Nanobody variants against a Bacillales cupin type-2 domain-containing protein

This site on a cupin type-2 domain-containing protein from Bacillales poses a problem of mixed chemistry. Nonpolar side chains on its strands lie close to several glutamates and to loops rich in polar groups, so a binder must cover greasy surface without leaving buried charges or backbone groups unpaired. The binder here is a 119-residue nanobody (VHH) that approaches the site mainly through its three variable loops, CDR1, CDR2 and CDR3.

Target sequence: MEIKQREKQTDVVQAFFQHQYPNANVTVGYVTIPAGERLPKEGTTAHHEQEYSYVLKGSLKGESGKEPYEINAGEFSYIPAGEPHWCVNEGQEAVELVYAMVETK

Starting nanobody: ELQLVESGGGLVQAGGSLTVSCAASGDIGTIERMGWSRQAPGKERELVAEIIIWGGTNYADTVKGRFTISRDNAKNTLYLQMNSLKPEDTAMYYCAAKDSILTPKYDHWGQGTQVTVSG

The two are predicted to dock like this:
């Protein structure tokens, strides 16, 4: 069993586990999104990984698959591989979340 | 496609300083994460520094306090300032970029610039 602790820095993406399996690659980490920041800065992004998230603090608004959404602290999200998406932190404080990126082969 | 070209490598004495640069063909102001990796002969490539679009930075433990990553969006250039250089810093230094902040792999790589630390 491996235990890792995040560094208490704002505005940081930290990957804690990066594991390669015969049919999958899994990355698990932590991200802090500053107040007012949009991801990506312009347009949408998409990637080959399946994206899972859990919001620890704050809220995000955005679109995924052309559907508007809001995710709040205590909620989980799943973004399918290849689905175009964007989000913004319109709050006054940083959003904190745990994420997993899963690439299947 | 985004192209990355490193420059500024060379031979430097131990304890010296060197800045390497990476010119991008696109607007780096929209790139979510950029970084520097290095590879010494016979060793695996190692990420040494990265910078996030809003300014946050990460460093490998082996370079903390000695190396500084920065970018100049107006010049579309990423920098790595290397101070207090040691012979073990000798490596090919590669510039890299990610299209998305959470993706685990760098998608774009330069050809590298050689840094050699003697002494």
């Amino acid at each position: 069993m491996e235990i890792k602790q995040r560094e208490k820095q704002t505005d940081v993406v930290q990957a804690f586990f990066q594991h390669q399996y015969p049919n999958a690659n899994v990355t698990v980490g932590y991200v802090t999104i500053p107040a007012g920041e949009r991801l990506p800065k312009e347009g949408t992004t998409a990637h080959h990984e399946q994206e899972y998230s859990y919001v620890l603090k704050g809220s995000l608004k955005g679109e995924s698959g052309k559907e508007p959404y809001e995710i709040n602290a205590g909620e989980f999200s799943y973004i399918p591989a290849g689905e175009p998406h964007w989000c913004v932190n319109e709050g006054q404080e940083a959003v904190e979340l745990v994420y997993a990126m899963v690439e299947t082969k | 496609e985004l192209q990355l070209v490193e420059s500024g490598g060379g031979l430097v004495q131990a304890g010296g300083s060197l800045t390497v640069s990476c010119a991008a063909s696109g607007d780096i102001g929209t790139i979510e994460r950029m970084g520097w990796s290095r590879q010494a002969p016979g060793k695996e490539r190692e990420l040494v520094a990265e910078i996030i679009i809003w300014g946050g930075t990460n460093y490998a433990d082996t370079v903390k306090g000695r190396f500084t990553i920065s970018r100049d969006n107006a010049k579309n250039t990423l920098y790595l300032q290397m101070n207090s250089l040691k012979p073990e810093d000798t490596a090919m230094y590669y510039c890299a970029a990610k299209d998305s902040i959470l993706t685990p792999k760098y998608d774009h790589w330069g050809q590298g610039t050689q840094v050699t630390v003697s002494g």

All structures and effects on binding are computed predictions, not measurements. Residues are numbered sequentially along each chain, not by an antibody scheme. Each design is made from the running best, initially the starting nanobody, and compared with it.

(1) Following L102F + T103R, the target is predicted to be bound less well than by the running best. In CDR3, L102 rests against the target's V13, V31, Y99 and M101, and T103 against its H47. The variant has no reliable pose, so its contacts are unknown. A rigid ring may fit the nonpolar patch poorly, or arginine may crowd its surroundings, but the two effects cannot be separated.

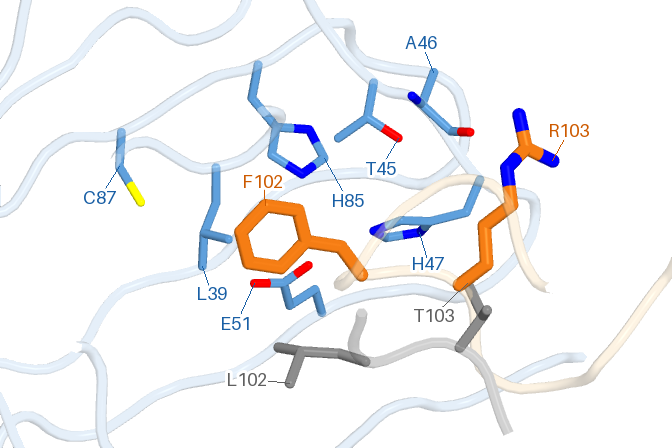
L102F + T103R overlaid on the earlier pose near target H47 and E51, with old side chains gray, new ones orange and target residues blue. Here and below, any dashes link polar atoms that lie close in one sampled model; the discussion ignores those that don't recur across predictions.

(2) The modeled complex suggests that G56A tightens binding relative to the running best. In CDR2, glycine grazes the target's D11, whereas alanine grazes its V12, and the binder's N58 loses a hydrogen bond to the backbone of target V13. These contacts do not explain the gain, although alanine may help by restricting the loop's flexibility. G56A is carried forward.

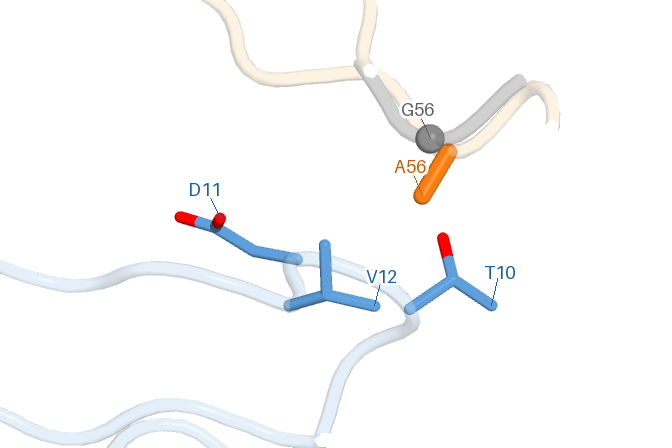
G56A beside target T10, D11 and V12.

(3) In the presence of W54A + S100Q, predicted binding appears greatly diminished. W54 in CDR2 spreads across the target's I33, P34, E37 and L39, while S100 in CDR3 only brushes its T45 and H47. The variant cannot be placed with confidence. Loss of the broad indole surface is a plausible cause, though the longer side chain at position 100 may contribute.

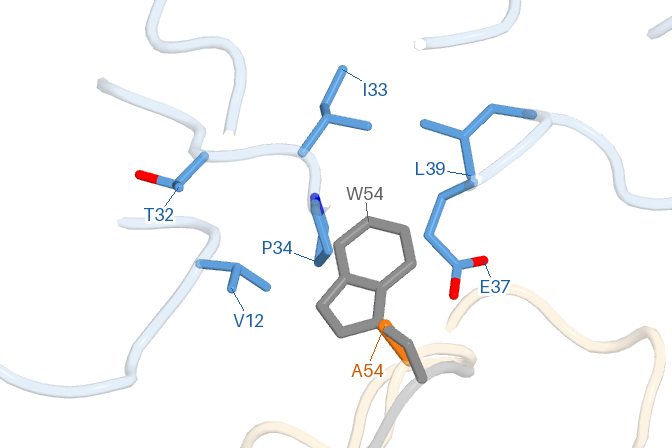
W54A overlaid on the earlier pose near target I33, P34, E37 and L39.

(4) Following A56F + N58Q, the target is expected to be bound far less well than by the running best. Both CDR2 residues make only marginal contact beforehand, A56 with target V12 and N58 with target Q9, and no dependable pose emerges afterward. Light contact need not mean spare room: a position that accepts a methyl group may be too tight for a phenyl ring, although N58Q could also be responsible.

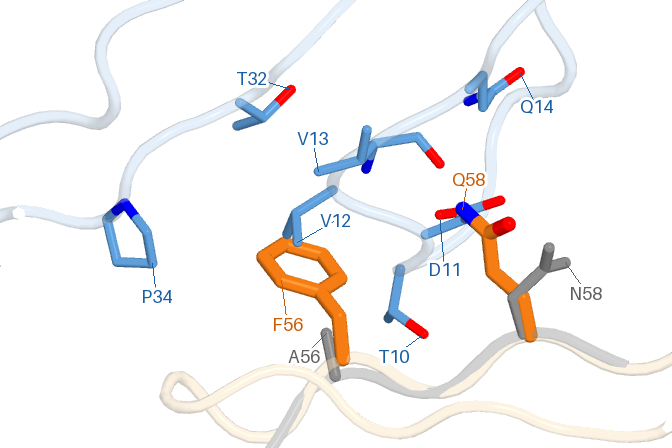
A56F + N58Q overlaid on the earlier pose near target D11, V12 and V13.

(5) The modeled complex suggests that G29A + R33K loosens binding. In CDR1, position 29 skims the target's K41 as either glycine or alanine. R33 lies against target V13, which the lysine hardly reaches. Reduced packing may matter, but the extra methyl group at position 29 could also affect the loop.

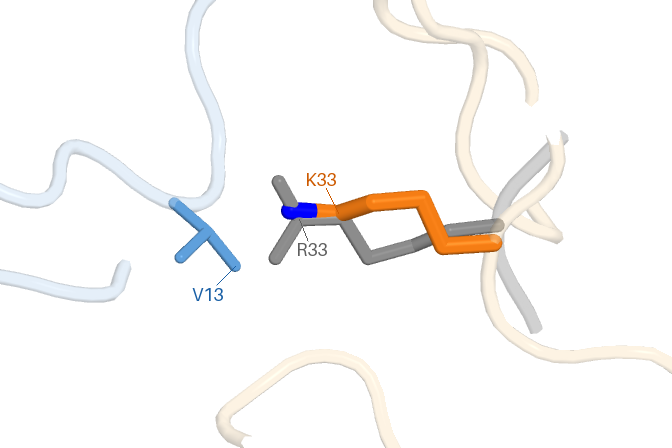
R33K beside target V13.

(6) In the presence of R33A + I52L, computed binding appears enhanced. A33 in CDR1 gives up the contact with target V13, while L52 in CDR2 keeps the one with target V12. Elsewhere, the binder's G29 gains backbone-to-backbone hydrogen bonds with target K41 and E42, I53 gains packing against target L39, and P104 loses packing against target E49. The arginine contact is thus dispensable here, so its weakening alone is an incomplete explanation for design 5. The pair may let the loops settle more favorably, and both changes are carried forward.

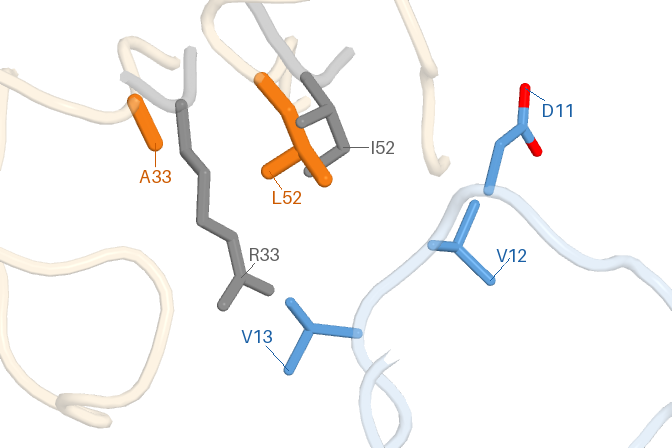
R33A + I52L near target D11, V12 and V13.

(7) Following T103L, the target is predicted to be bound about as well as by the running best. This CDR3 position trades contact with the target's H47 and E49 for contact with its T27, E49 and M101. The binder's L102 backbone gains a hydrogen bond to target Y99, and P104 settles against target Q18. However, packing is lost between L52 and target V12 and between L102 and target V13, as is the D99 backbone's hydrogen bond to target T45. Gains and losses seem to cancel, and the change is not kept.

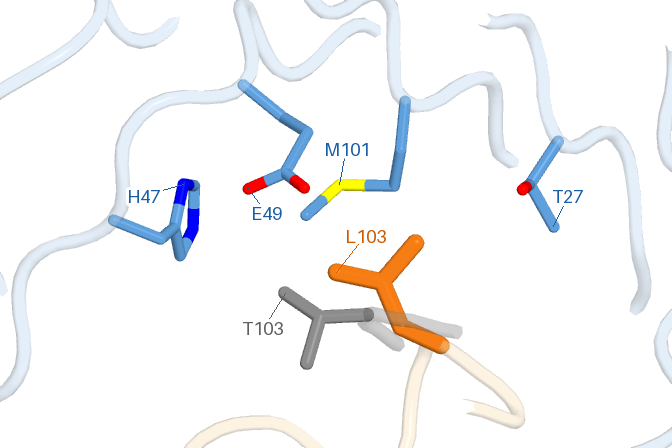
T103L among target T27, H47, E49 and M101.

(8) The modeled complex suggests that W54Y + L102H greatly loosens binding. In the running best, W54 adds a hydrogen bond to the backbone of target D11 to its packing, and L102 sits among the target's V13, V31, E51, Y99 and M101. The variant has no trustworthy pose. Tyrosine may not reproduce the indole's shape and bonding geometry, and histidine brings polarity to a largely nonpolar patch, so either could be at fault.

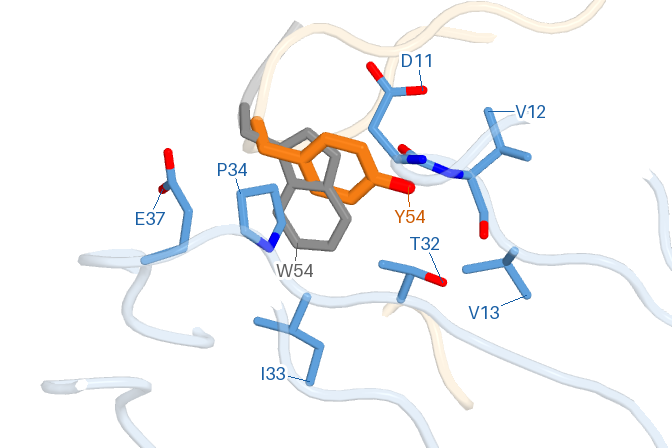
W54Y overlaid on the earlier pose near target D11, I33, P34 and E37.

(9) In the presence of W54R + T103R, modeled binding appears sharply diminished. The changes replace the CDR2 indole and the CDR3 threonine that lies against target H47 and E49, and the resulting pose is uncertain. Nearby target carboxylates, E37 and E49, apparently do not compensate for two long, flexible cations. Both positions are also changed in earlier unfavorable pairs, so neither can be singled out.

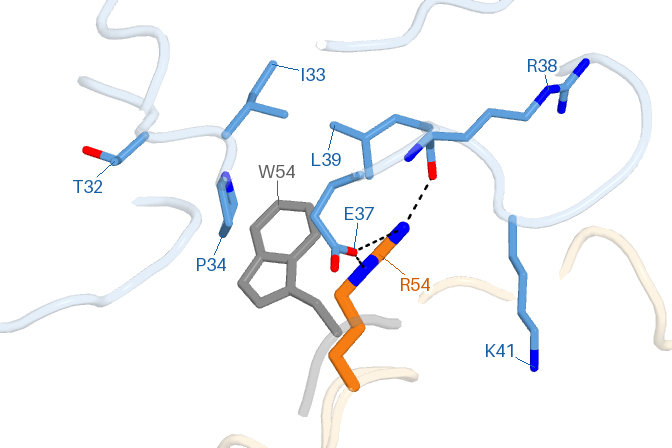
W54R near target I33, P34, E37 and L39.

(10) Following D99Y + I101V, the target is expected to be bound about as well as by the running best, which is retained. The binder's position 99 in CDR3 bonds to target T45 through its backbone, an interaction that tyrosine preserves. The shorter V101 keeps isoleucine's contact with target V13 but not with L39, while the binder's A56 gains packing against target V12. These small shifts may offset one another.

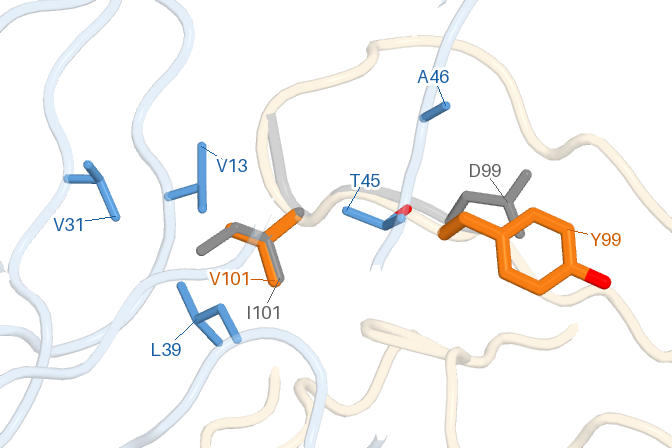
D99Y + I101V near target V13, L39 and T45.

(11) Modeling suggests that I31F + E32W loosens binding severely. In CDR1, I31 only grazes the target's P40, while E32 leans on its L39 and P40. No reliable placement is found for the variant. Two large aromatic groups may crowd this stretch of the target or distort CDR1 itself.

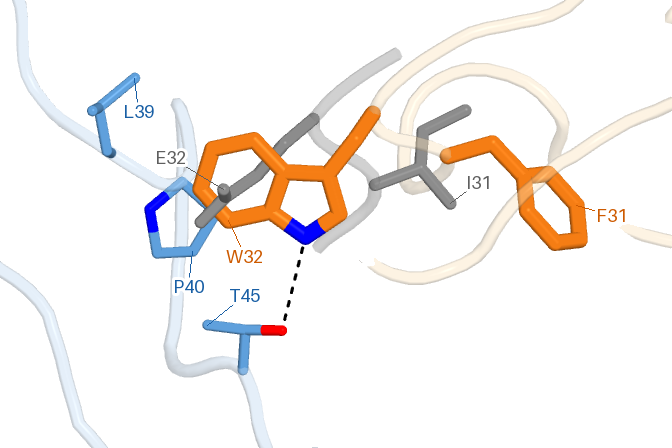
I31F + E32W near target L39, P40 and T45.

(12) In the presence of T57N + P104R, predicted binding appears essentially unaffected. Position 57 in CDR2 loses a faint contact with target V12. In CDR3, proline skims the target's Q18, T27 and E49, whereas arginine lies against Q18 and hydrogen-bonds to it. The new bond may merely repay the cost of ordering a flexible side chain, and neither change is kept.

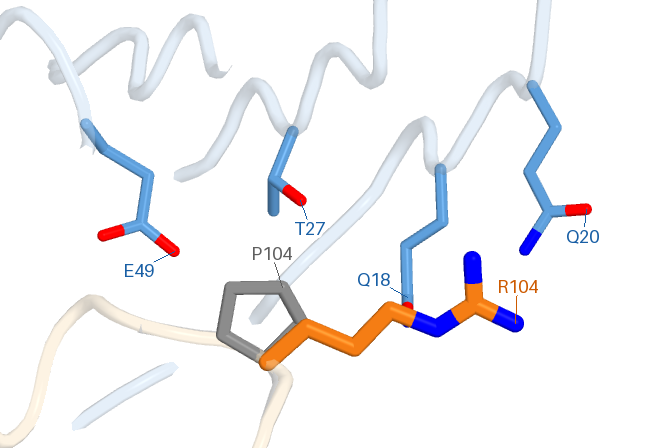
P104R near target Q18, T27 and E49.

(13) Following D99E + K105R, the target is predicted to be bound about as well as by the running best. In CDR3, E99 preserves the backbone hydrogen bond to target T45. R105 keeps lysine's salt bridge to target E103, adds one to E49 and contacts H48. The binder's S100 gains packing against target H47, while T103 exchanges its packing for a hydrogen bond to target E49. The cost of stripping water from charged groups may absorb the benefit, and the running best stands.

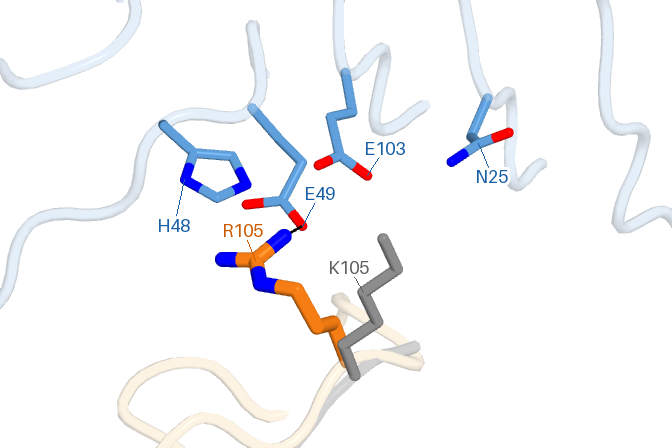
K105R near target H48, E49 and E103.

(14) The modeled complex suggests that L102Q loosens binding. Glutamine at this CDR3 position still touches the target's Y99 and M101 but loses leucine's contacts with V13, V31 and E51. The binder's neighboring I101 also loses its packing against target L39. Because the change is made alone, it supports the inference that this patch prefers a branched hydrocarbon to a polar amide.

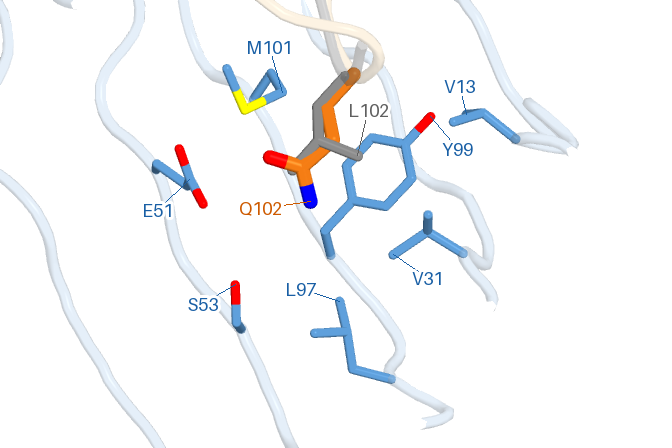
L102Q among target V13, V31, E51, Y99 and M101.

(15) In the presence of G29L, computed binding appears largely unaffected. Leucine retains both backbone hydrogen bonds from CDR1 to the target's K41 and E42 and adds packing against E42. The position evidently has room for a side chain, but its contribution seems to come from the main chain. Glycine stays.

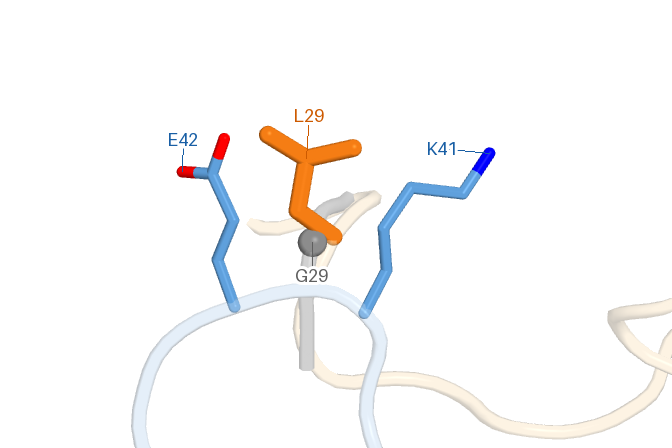
G29L beside target K41 and E42.

(16) Following G29S + T30S, the target is expected to be bound about as well as by the running best. S29 loses the backbone bonds to target K41 and E42. Position 30, previously in only glancing contact, now rests on target T45 and forms a backbone hydrogen bond with it, and the binder's S100 gains packing against target H47. CDR1 appears to swap one attachment for another of similar value, and the pair is not kept.

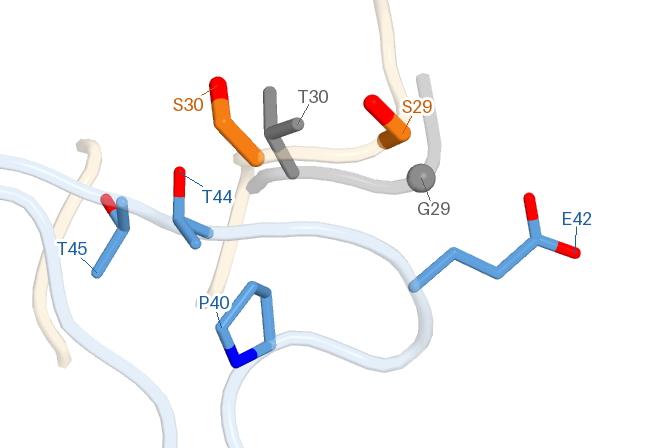
G29S + T30S near target P40, E42, T44 and T45.

(17) The modeled complex suggests that I53Q + T103S tightens binding. In CDR2, isoleucine simply lies against the target's L39 and K41. Glutamine keeps those contacts, adds P40, and hydrogen-bonds to target E37 and the backbones of R38 and K41. In CDR3, S103 replaces threonine's packing against target H47 and E49 with a hydrogen bond to E49, while the binder's S100 and P104 settle against target H47 and T27, respectively. The amide plausibly satisfies polar groups that isoleucine cannot, though the gain belongs to the pair. Both changes are carried forward.

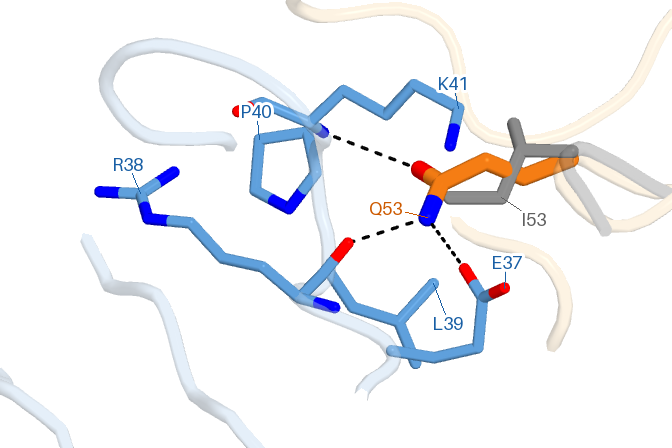
I53Q beside target E37, R38, L39, P40 and K41.

(18) In the presence of G29P + E32H, predicted binding appears greatly diminished. In CDR1, P29 retains backbone bonding with target K41 and E42 and adds packing against E42. H32 keeps glutamate's contacts with target L39 and P40 and adds T45. Only the packing of the binder's Q53 against target L39 is lost, so the contacts do not explain so large a drop. Strain from proline or removal of the negative charge may contribute.

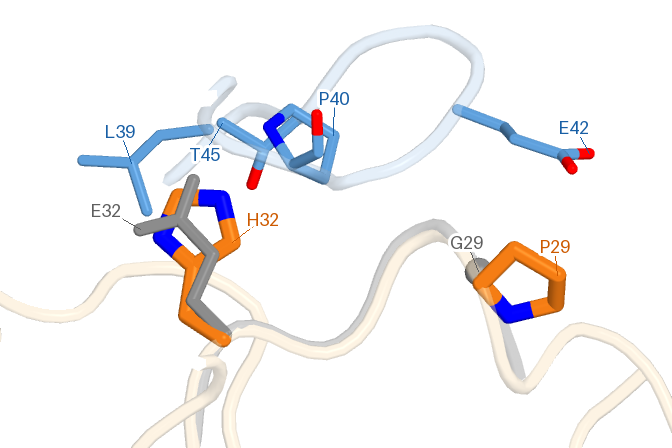
G29P + E32H near target L39, P40, E42 and T45.

The best design overall is design 17, which carries R33A + I52L + I53Q + G56A + T103S. It is predicted to bind far better than the starting nanobody, and its interface is modeled with confidence.

Final nanobody: ELQLVESGGGLVQAGGSLTVSCAASGDIGTIEAMGWSRQAPGKERELVAEILQWGATNYADTVKGRFTISRDNAKNTLYLQMNSLKPEDTAMYYCAAKDSILSPKYDHWGQGTQVTVSG

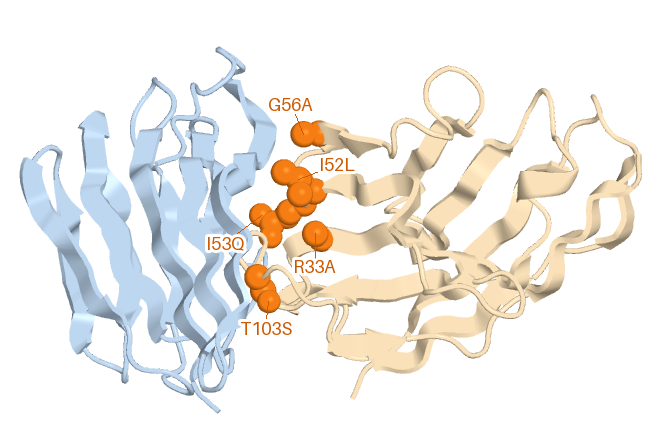
The whole final complex, with the target pale blue, the binder pale orange and the side chains that differ from the start as orange spheres.

The predictions favor a binder with two hydrophobic anchors flanked by small or neutral polar groups. L102 covers the target's V31, Y99 and M101, with I101 alongside on target V13. W54 covers the target's I33, P34 and L39 and bonds to its D11 backbone. The case for leucine includes an isolated change, whereas that for tryptophan rests on paired ones. Around these anchors, the favored combination has glutamine at 53 for the target's E37 and nearby backbone, serine at 103 for its E49, alanine at 56, and alanine at 33 together with leucine at 52. The binder's K105 supplies a salt bridge to target E103.

Binder positions 29 and 99 bond through their backbones and accept some very different side chains, while extra arginine contacts from 104 or 105 bring no evident predicted gain. The predictions argue against a polar residue at 102. With the caution due to paired changes, they also disfavor replacing W54, large aromatics at 31, 32, 56 or 102, arginine at 103, and proline at 29 combined with histidine at 32.